The surface covered by this antibody Fv is a patch of strands and loops, mixing hydrophobic and charged side chains, on an SseB protein N-terminal domain-containing protein from Microbacteriaceae. All structures and binding effects here are computed, and only experiments could confirm them.

Target sequence: MRREVIVPPALYLPLVSDPEGRGQLAVVQKLVDGRRGLLAYTALDRLADACGREQPWMLLMTSELDRIRQMQPFDVVAFDLDIPPQSRRGGRLG

Starting antibody: VH: QITLKESGPTLVKPTQTLTLTCTVSGFSVKDFSLHWIRQPPGKALEWLGVISALGITHYNAAFMSRLTITKDNSKNQVVLTMNNMDPVDTATYYCARSKFGSWTAAYWGQGTLVTVSS VL: DIQMTQSPSSLSASVGDRVTITCKASQDILEHLAWYQQKPGKAPKLLIYDVSNRFTGVPDRFSGSGYGTDFTFTISSLQPEDIATYFCQQEFGNSYTFGQGTKLEIK

Computed backbone of the complex, before any changes:
Amino acid sequence: MRREVIVPPALYLPLVSDPEGRGQLAVVQKLVDGRRGLLAYTALDRLADACGREQPWMLLMTSELDRIRQMQPFDVVAFDLDIPPQSRRGGRLG
Amino acid sequence: QITLKESGPTLVKPTQTLTLTCTVSGFSVKDFSLHWIRQPPGKALEWLGVISALGITHYNAAFMSRLTITKDNSKNQVVLTMNNMDPVDTATYYCARSKFGSWTAAYWGQGTLVTVSS
Amino acid sequence: DIQMTQSPSSLSASVGDRVTITCKASQDILEHLAWYQQKPGKAPKLLIYDVSNRFTGVPDRFSGSGYGTDFTFTISSLQPEDIATYFCQQEFGNSYTFGQGTKLEIK
């Protein structure tokens, strides 16, 4: 199950709106193995294919992942995770 | 102010289908995970299932054959459907909203008692 | 599914006592554990999430610790208003099972 992966210096993170404030949040999803996975994409076309072409996103330097973890706890980064079509509406997650 | 309210029938006959609606205010169901949990009188809490912000459902294996959770973002509601009710299903049924950014059930409705009896 | 076993099932203590409740998971759940308080006739209230973090408004006499399979909930100095049933809940994976509960009474 484990493999060594060369992590790129930056990742594309899909963003959703904070329902109770201003700003946007990364997406954390439960994985099949029970861990909390931060959704991250190694290329923008992969994010668009998975989340939709209207999906808001940010570029995050990989060195800043711990800052995201402090705001939104996660166990692992889920690289290039496929999203079921029923989880998208209007070209974006939701 | 975050509120959740369970509504539906309080008496159901064996074999009938239970439908409960959780109506919420102070937040949108599109943004949070919502759980259904029940508690038989005098007994432990029993987790039934969850629907995520993205609409993905997961169910307790013991109930998954007869349980469906759906949501309607436009009505701001989450609906529990449970087929083939039995007297052992008599319980108080709760809906609960996750903590922001997680799945922890932080805000609970008052619950509704459903009695299954001939 | 992951089974959660609480100990003890019930407990009686005096005001000011230190109270300890344990929860054991049937498999490794990392730190995916919450504790709830339920008073008679009321919905449960979240006290602690991710093992050790107090939810908003929860007094600091309530605490939690543990990792993996063995978890502890502590009331440092029992107060009369702490009469309740306490539940742990694992939140690992896509199953969110509760322990059977611990009923706490004041002597």

Residues are numbered sequentially along each chain, not by an antibody scheme. Each mutant is made from, and compared with, the best design so far, called the incumbent.

## Mutant 1

What happens on changing heavy-chain phenylalanine 100 to histidine?

Prediction: The modelled interaction gets much weaker. In CDR-H3, Phe100 rests against target Asp18, Pro19 and Leu25. The mutant cannot be placed reliably, but a smaller, more polar ring probably suits this partly hydrophobic patch poorly.

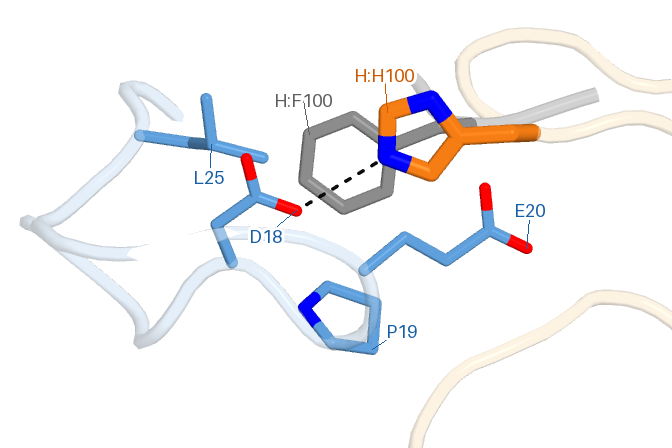
Heavy-chain phenylalanine 100 to histidine, with the old side chain gray, the new one orange, and target Asp18, Pro19, Glu20 and Leu25 blue. Dashes in these pictures mark polar contacts in a single prediction; the text counts only contacts that most of the models share.

## Mutant 2

What about heavy-chain arginine 97 to asparagine with light-chain phenylalanine 92 to arginine?

Prediction: The modelled interaction becomes far weaker, with no dependable binding geometry. Heavy-chain Arg97 forms a salt bridge with target Glu20, which neutral asparagine cannot do, and light-chain Phe92 covers target Gly34. Either change could be responsible.

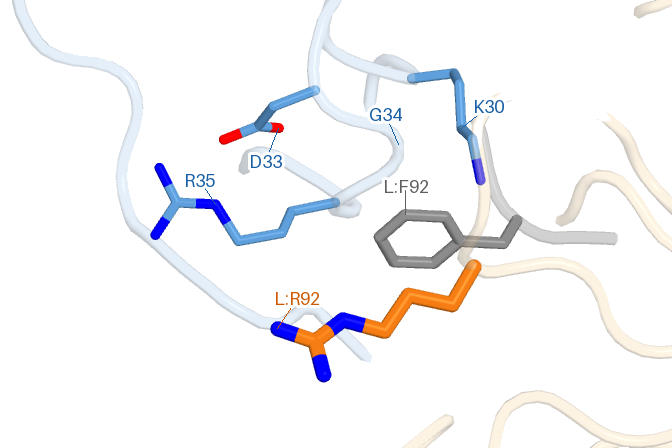
Light-chain phenylalanine 92 to arginine, with target Lys30, Asp33, Gly34 and Arg35.

## Mutant 3

How do heavy-chain glycine 101 to glutamine and serine 102 to tyrosine fare?

Prediction: The modelled interaction gets stronger, and this mutant becomes the incumbent. Neither original CDR-H3 residue holds a lasting target contact. Gln101 now hydrogen-bonds to the backbone of target Ala26 and Val28 and lies against Val27, while Tyr102 meets target Pro73. An amide suits exposed backbone and an aromatic ring suits proline, so both may contribute.

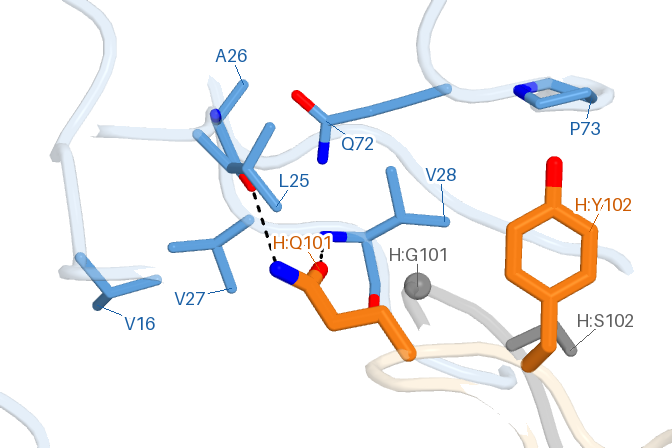
Heavy-chain glycine 101 to glutamine and serine 102 to tyrosine, with target Ala26, Val27, Val28 and Pro73.

## Mutant 4

What follows from light-chain histidine 32 to asparagine and phenylalanine 92 to tyrosine?

Prediction: The modelled interaction weakens. In CDR-L1, His32 leans on target Arg36 and hydrogen-bonds to Asp75, whereas the smaller asparagine only grazes Arg36. Light-chain Tyr92 meets target Gly34 more loosely than phenylalanine does. Heavy-chain contacts with target Pro19, Glu20 and Pro73 are also lost, suggesting a wider shift.

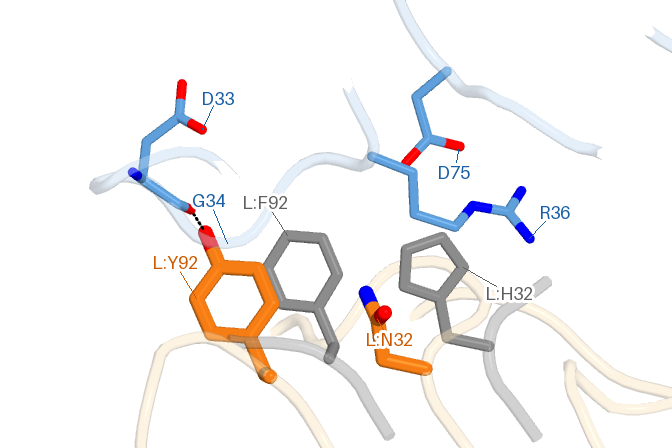
Light-chain histidine 32 to asparagine and phenylalanine 92 to tyrosine, with target Asp33, Gly34, Arg36 and Asp75.

## Mutant 5

What does light-chain histidine 32 to tyrosine do alone?

Prediction: It makes the modelled interaction weaker. Tyrosine keeps the contacts with target Arg36 and Asp75 and adds a hydrogen bond to Arg36, while light-chain Glu31 no longer sits near the like-charged Asp75. These favorable-looking contacts do not explain the result.

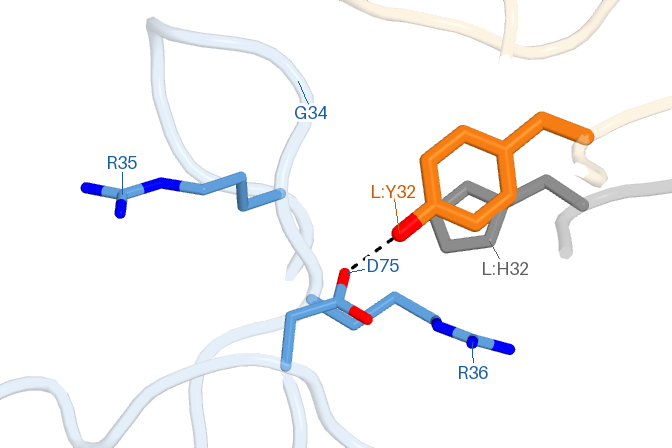
Light-chain histidine 32 to tyrosine, with target Gly34, Arg35, Arg36 and Asp75.

## Mutant 6

What is the effect of heavy-chain phenylalanine 100 to arginine?

Prediction: The modelled interaction gets weaker. The incumbent's ring touches target Val16, Asp18, Pro19 and Leu25, and arginine retains only Pro19 and Leu25. A flexible, charged side chain probably fills this patch less well, despite new contacts elsewhere with target Gln29 and Lys30.

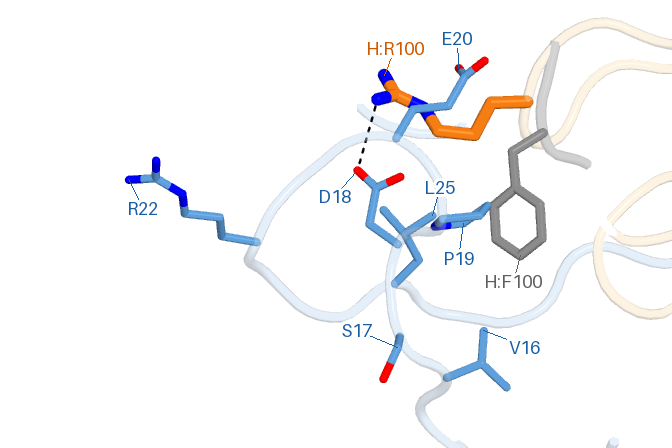
Heavy-chain phenylalanine 100 to arginine, with target Val16, Asp18, Pro19 and Leu25.

## Mutant 7

How does heavy-chain serine 98 to asparagine fare with light-chain glycine 93 to leucine?

Prediction: The modelled interaction turns much weaker, and the complex is uncertain. Heavy-chain Ser98 has no persistent target contact, but light-chain Gly93 hydrogen-bonds through its backbone to target Lys30. Leucine may crowd or reshape CDR-L3, although the two changes cannot be separated.

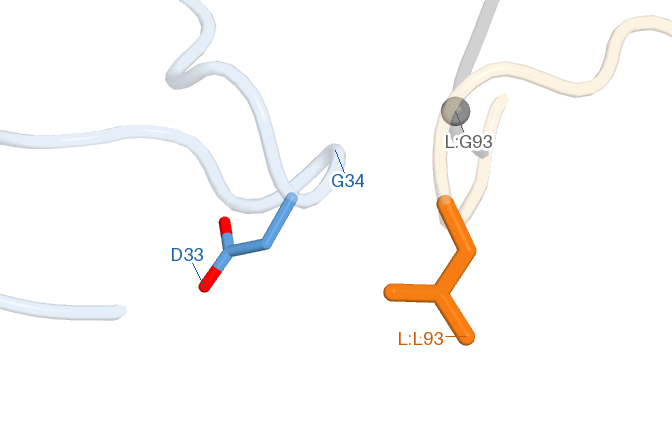
Light-chain glycine 93 to leucine, with target Asp33 and Gly34.

## Mutant 8

What comes of heavy-chain phenylalanine 100 to tyrosine and glutamine 101 to glycine?

Prediction: The result is a weaker modelled interaction, without a trustworthy structure. Glycine removes the amide that bonds to target Ala26 and Val28, and tyrosine adds a polar hydroxyl to the ring that meets target Val16 and Leu25. Either could be costly.

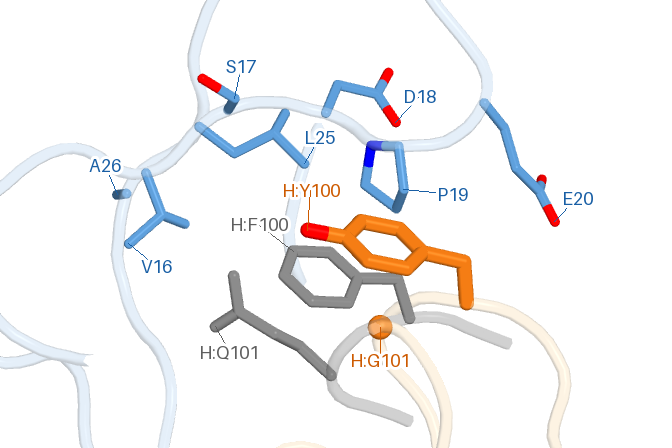
Heavy-chain phenylalanine 100 to tyrosine and glutamine 101 to glycine, with target Val16, Pro19, Leu25 and Ala26.

## Mutant 9

What about heavy-chain lysine 30 to threonine and histidine 58 to asparagine?

Prediction: The modelled interaction gets much stronger, and both changes join the incumbent. The CDR-H1 lysine sits near target Arg89, so neutral threonine, which just brushes it, plausibly relieves repulsion. Position 58 in CDR-H2 has no stable target contact before or after. Heavy-chain Tyr102 also settles against target Val28 and Arg36 and hydrogen-bonds to the Pro73 backbone, while heavy-chain Trp103 leaves target Gln29. Neither change can be credited alone.

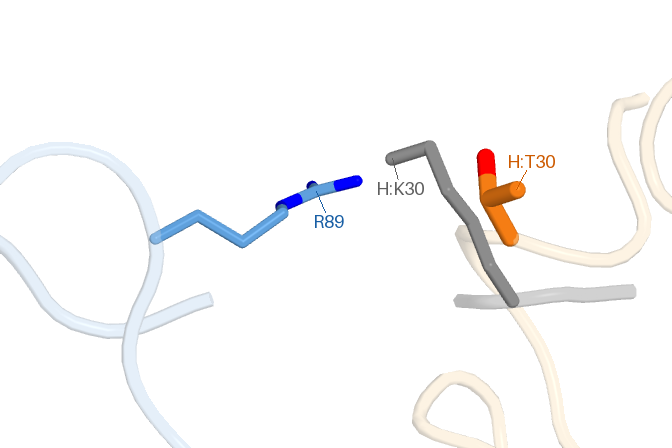
Heavy-chain lysine 30 to threonine, with target Arg89.

## Mutant 10

What happens with heavy-chain tyrosine 102 to arginine and light-chain histidine 32 to arginine?

Prediction: A far weaker modelled interaction results, and the antibody's placement is unreliable. Both original rings lie against target Arg36, so arginines could repel it. The hydrogen bonds to target Pro73 and Asp75 are also at risk.

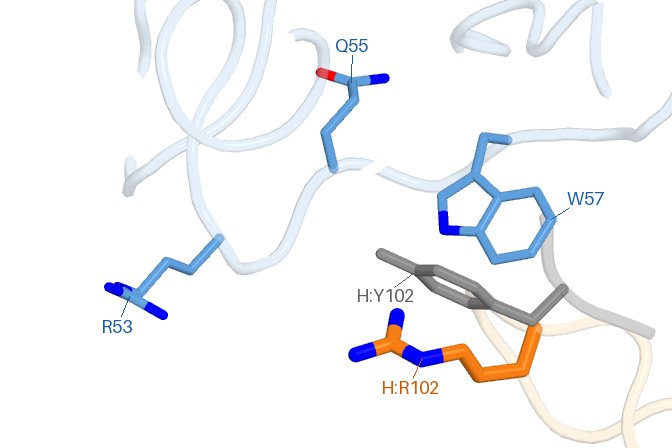
Heavy-chain tyrosine 102 to arginine, with the old binder superimposed on the new pose and target Arg53, Gln55 and Trp57 drawn.

## Mutant 11

How do heavy-chain phenylalanine 100 to leucine and light-chain glutamate 91 to valine fare?

Prediction: Together they make the modelled interaction much weaker. Leucine keeps target Pro19 but loses Val16 and Leu25. Valine preserves the backbone hydrogen bond to target Lys30 but cannot form glutamate's salt bridge with Arg36. Heavy-chain Tyr102 also loses its hold on target Val28, Arg36 and Pro73, and new contacts nearby apparently fail to compensate.

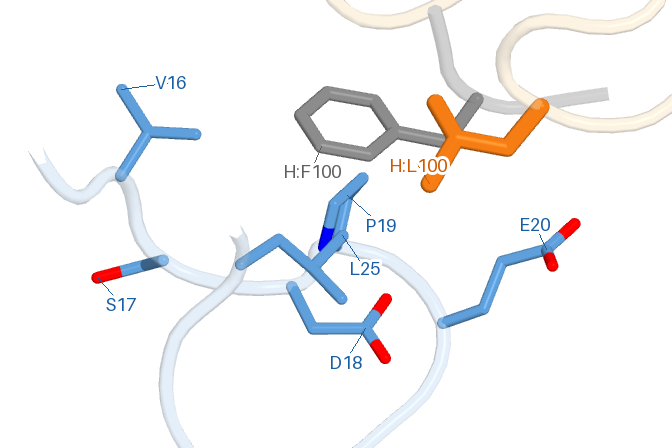
Heavy-chain phenylalanine 100 to leucine, with target Val16, Pro19 and Leu25.

## Mutant 12

What does heavy-chain tryptophan 103 to tyrosine do alone?

Prediction: The modelled interaction grows stronger, giving a new incumbent. Both CDR-H3 rings rest against target Lys30. The smaller tyrosine may fit more comfortably, but the unchanged contacts leave the reason open.

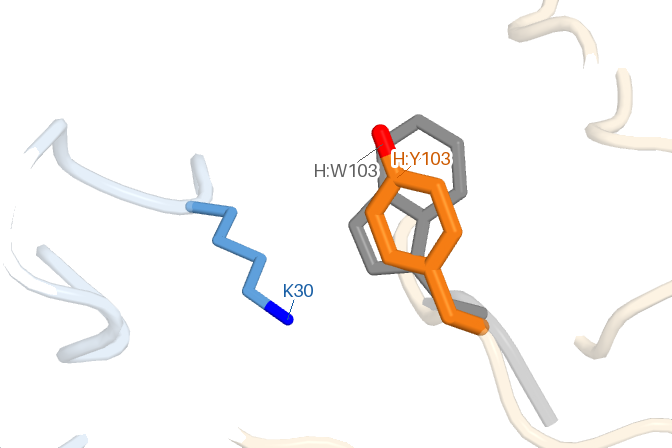
Heavy-chain tryptophan 103 to tyrosine, with target Lys30.

## Mutant 13

What follows from heavy-chain phenylalanine 100 to leucine with light-chain tyrosine 96 to methionine?

Prediction: The modelled interaction gets far weaker. Leucine reaches target Pro19 and Leu25 but misses Val16. Methionine lacks a hydroxyl and gives up tyrosine's hydrogen bond to target Lys30. Both losses may matter, despite a new contact between heavy-chain Leu54 and target Gly94.

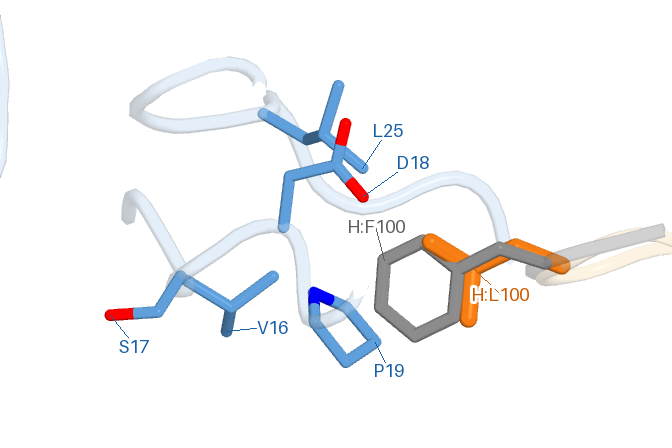
Heavy-chain phenylalanine 100 to leucine, with target Val16, Asp18, Pro19 and Leu25.

## Mutant 14

What comes of heavy-chain phenylalanine 32 to leucine and tyrosine 102 to tryptophan?

Prediction: The modelled interaction weakens greatly. Leucine in CDR-H1 retains target Pro19 but loses Glu20. Tryptophan meets target Gln29 and Lys30 instead of Val28, Arg36 and Pro73, perhaps because it is too bulky for tyrosine's place. Heavy-chain Phe100 also slips off target Val16 and Pro19, and either change could drive the decline.

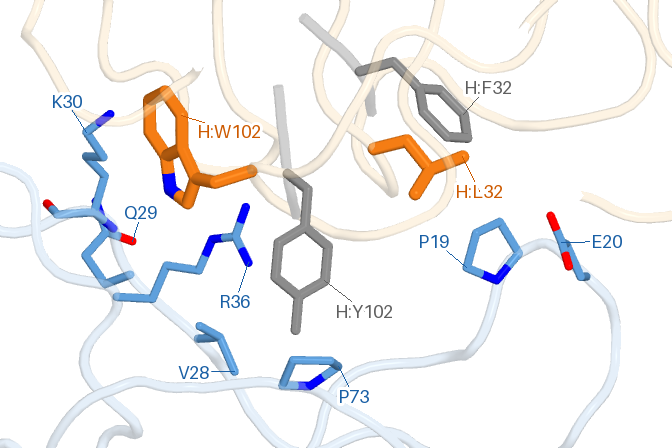
Heavy-chain phenylalanine 32 to leucine and tyrosine 102 to tryptophan, with target Pro19, Glu20, Val28, Lys30 and Pro73.

## Mutant 15

What is the effect of heavy-chain glutamine 101 to asparagine with light-chain phenylalanine 92 to tyrosine?

Prediction: The modelled interaction becomes much weaker, with no reliable arrangement to inspect. Gln101 hydrogen-bonds to target Ala26, Val28 and Gln72, which a shorter amide may not reach. Tyrosine may also disturb the light-chain ring's fit against target Gly34 and Arg35.

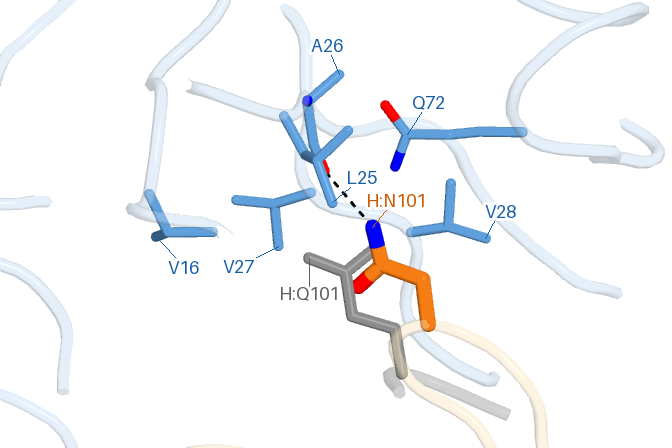
Heavy-chain glutamine 101 to asparagine, with target Ala26, Val27, Val28 and Gln72.

## Mutant 16

What about heavy-chain glutamine 101 to glycine with light-chain phenylalanine 92 to tyrosine?

Prediction: Again the modelled interaction gets far weaker, and the structure is uncertain. Glycine has no side chain to reach target Ala26, Val28 or Gln72. Light-chain Tyr92 accompanies a decline wherever it appears, but it is never tested alone.

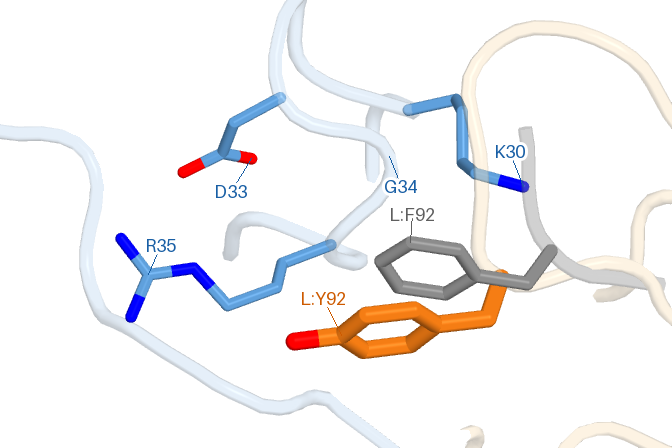
Light-chain phenylalanine 92 to tyrosine, with target Lys30, Asp33, Gly34 and Arg35.

## The resulting design

Which design comes out best?

Mutant 12 does, with a modelled interaction much stronger than the starting antibody's and a confidently predicted interface. It carries heavy-chain lysine 30 to threonine, histidine 58 to asparagine, glycine 101 to glutamine, serine 102 to tyrosine and tryptophan 103 to tyrosine. The light chain is unchanged.

Final antibody: VH: QITLKESGPTLVKPTQTLTLTCTVSGFSVTDFSLHWIRQPPGKALEWLGVISALGITNYNAAFMSRLTITKDNSKNQVVLTMNNMDPVDTATYYCARSKFQYYTAAYWGQGTLVTVSS VL: DIQMTQSPSSLSASVGDRVTITCKASQDILEHLAWYQQKPGKAPKLLIYDVSNRFTGVPDRFSGSGYGTDFTFTISSLQPEDIATYFCQQEFGNSYTFGQGTKLEIK

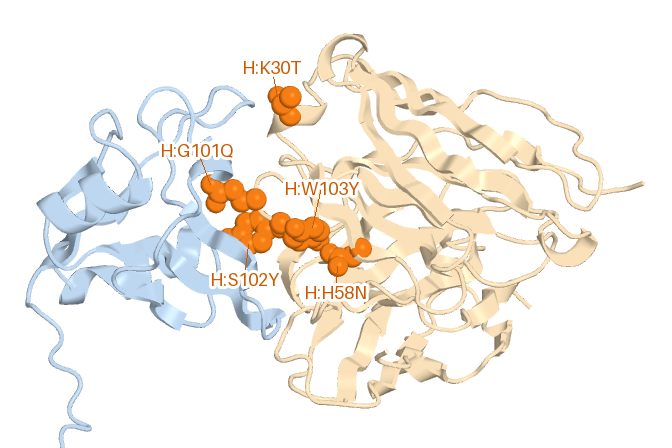
The final complex, with the target pale blue, the binder pale orange and side chains that differ from the start as orange spheres.

## Design lessons

What does this target want from a binder?

The predictions favor a CDR-H3 that combines aromatic rings with a long amide. Heavy-chain Phe100 covers target Val16, Pro19 and Leu25, and heavy-chain Gln101 bonds to the target backbone at Ala26 and Val28. Heavy-chain Tyr102 engages target Val28, Arg36 and Pro73, and heavy-chain Tyr103 meets target Lys30. A neutral heavy-chain residue 30 appears preferable near target Arg89, though the evidence comes from a paired change.

Around this core, the predictions favor keeping partners for the target's charges. Target Glu20 pairs with heavy-chain Arg97, and target Arg36 with light-chain Asp50 and Glu91. Light-chain His32 bonds to target Asp75, while light-chain Tyr96 and the backbone of Glu91 and Gly93 hold target Lys30. Light-chain Phe92 covers target Gly34 and Arg35.

The clearest things to avoid are histidine or arginine at heavy-chain 100 and tyrosine at light-chain 32, each predicted to weaken binding alone. Paired changes argue more tentatively against shortening heavy-chain Gln101, enlarging heavy-chain Tyr102 or light-chain Gly93, replacing light-chain Phe92, removing salt bridges, or placing positive charge beside target Arg36.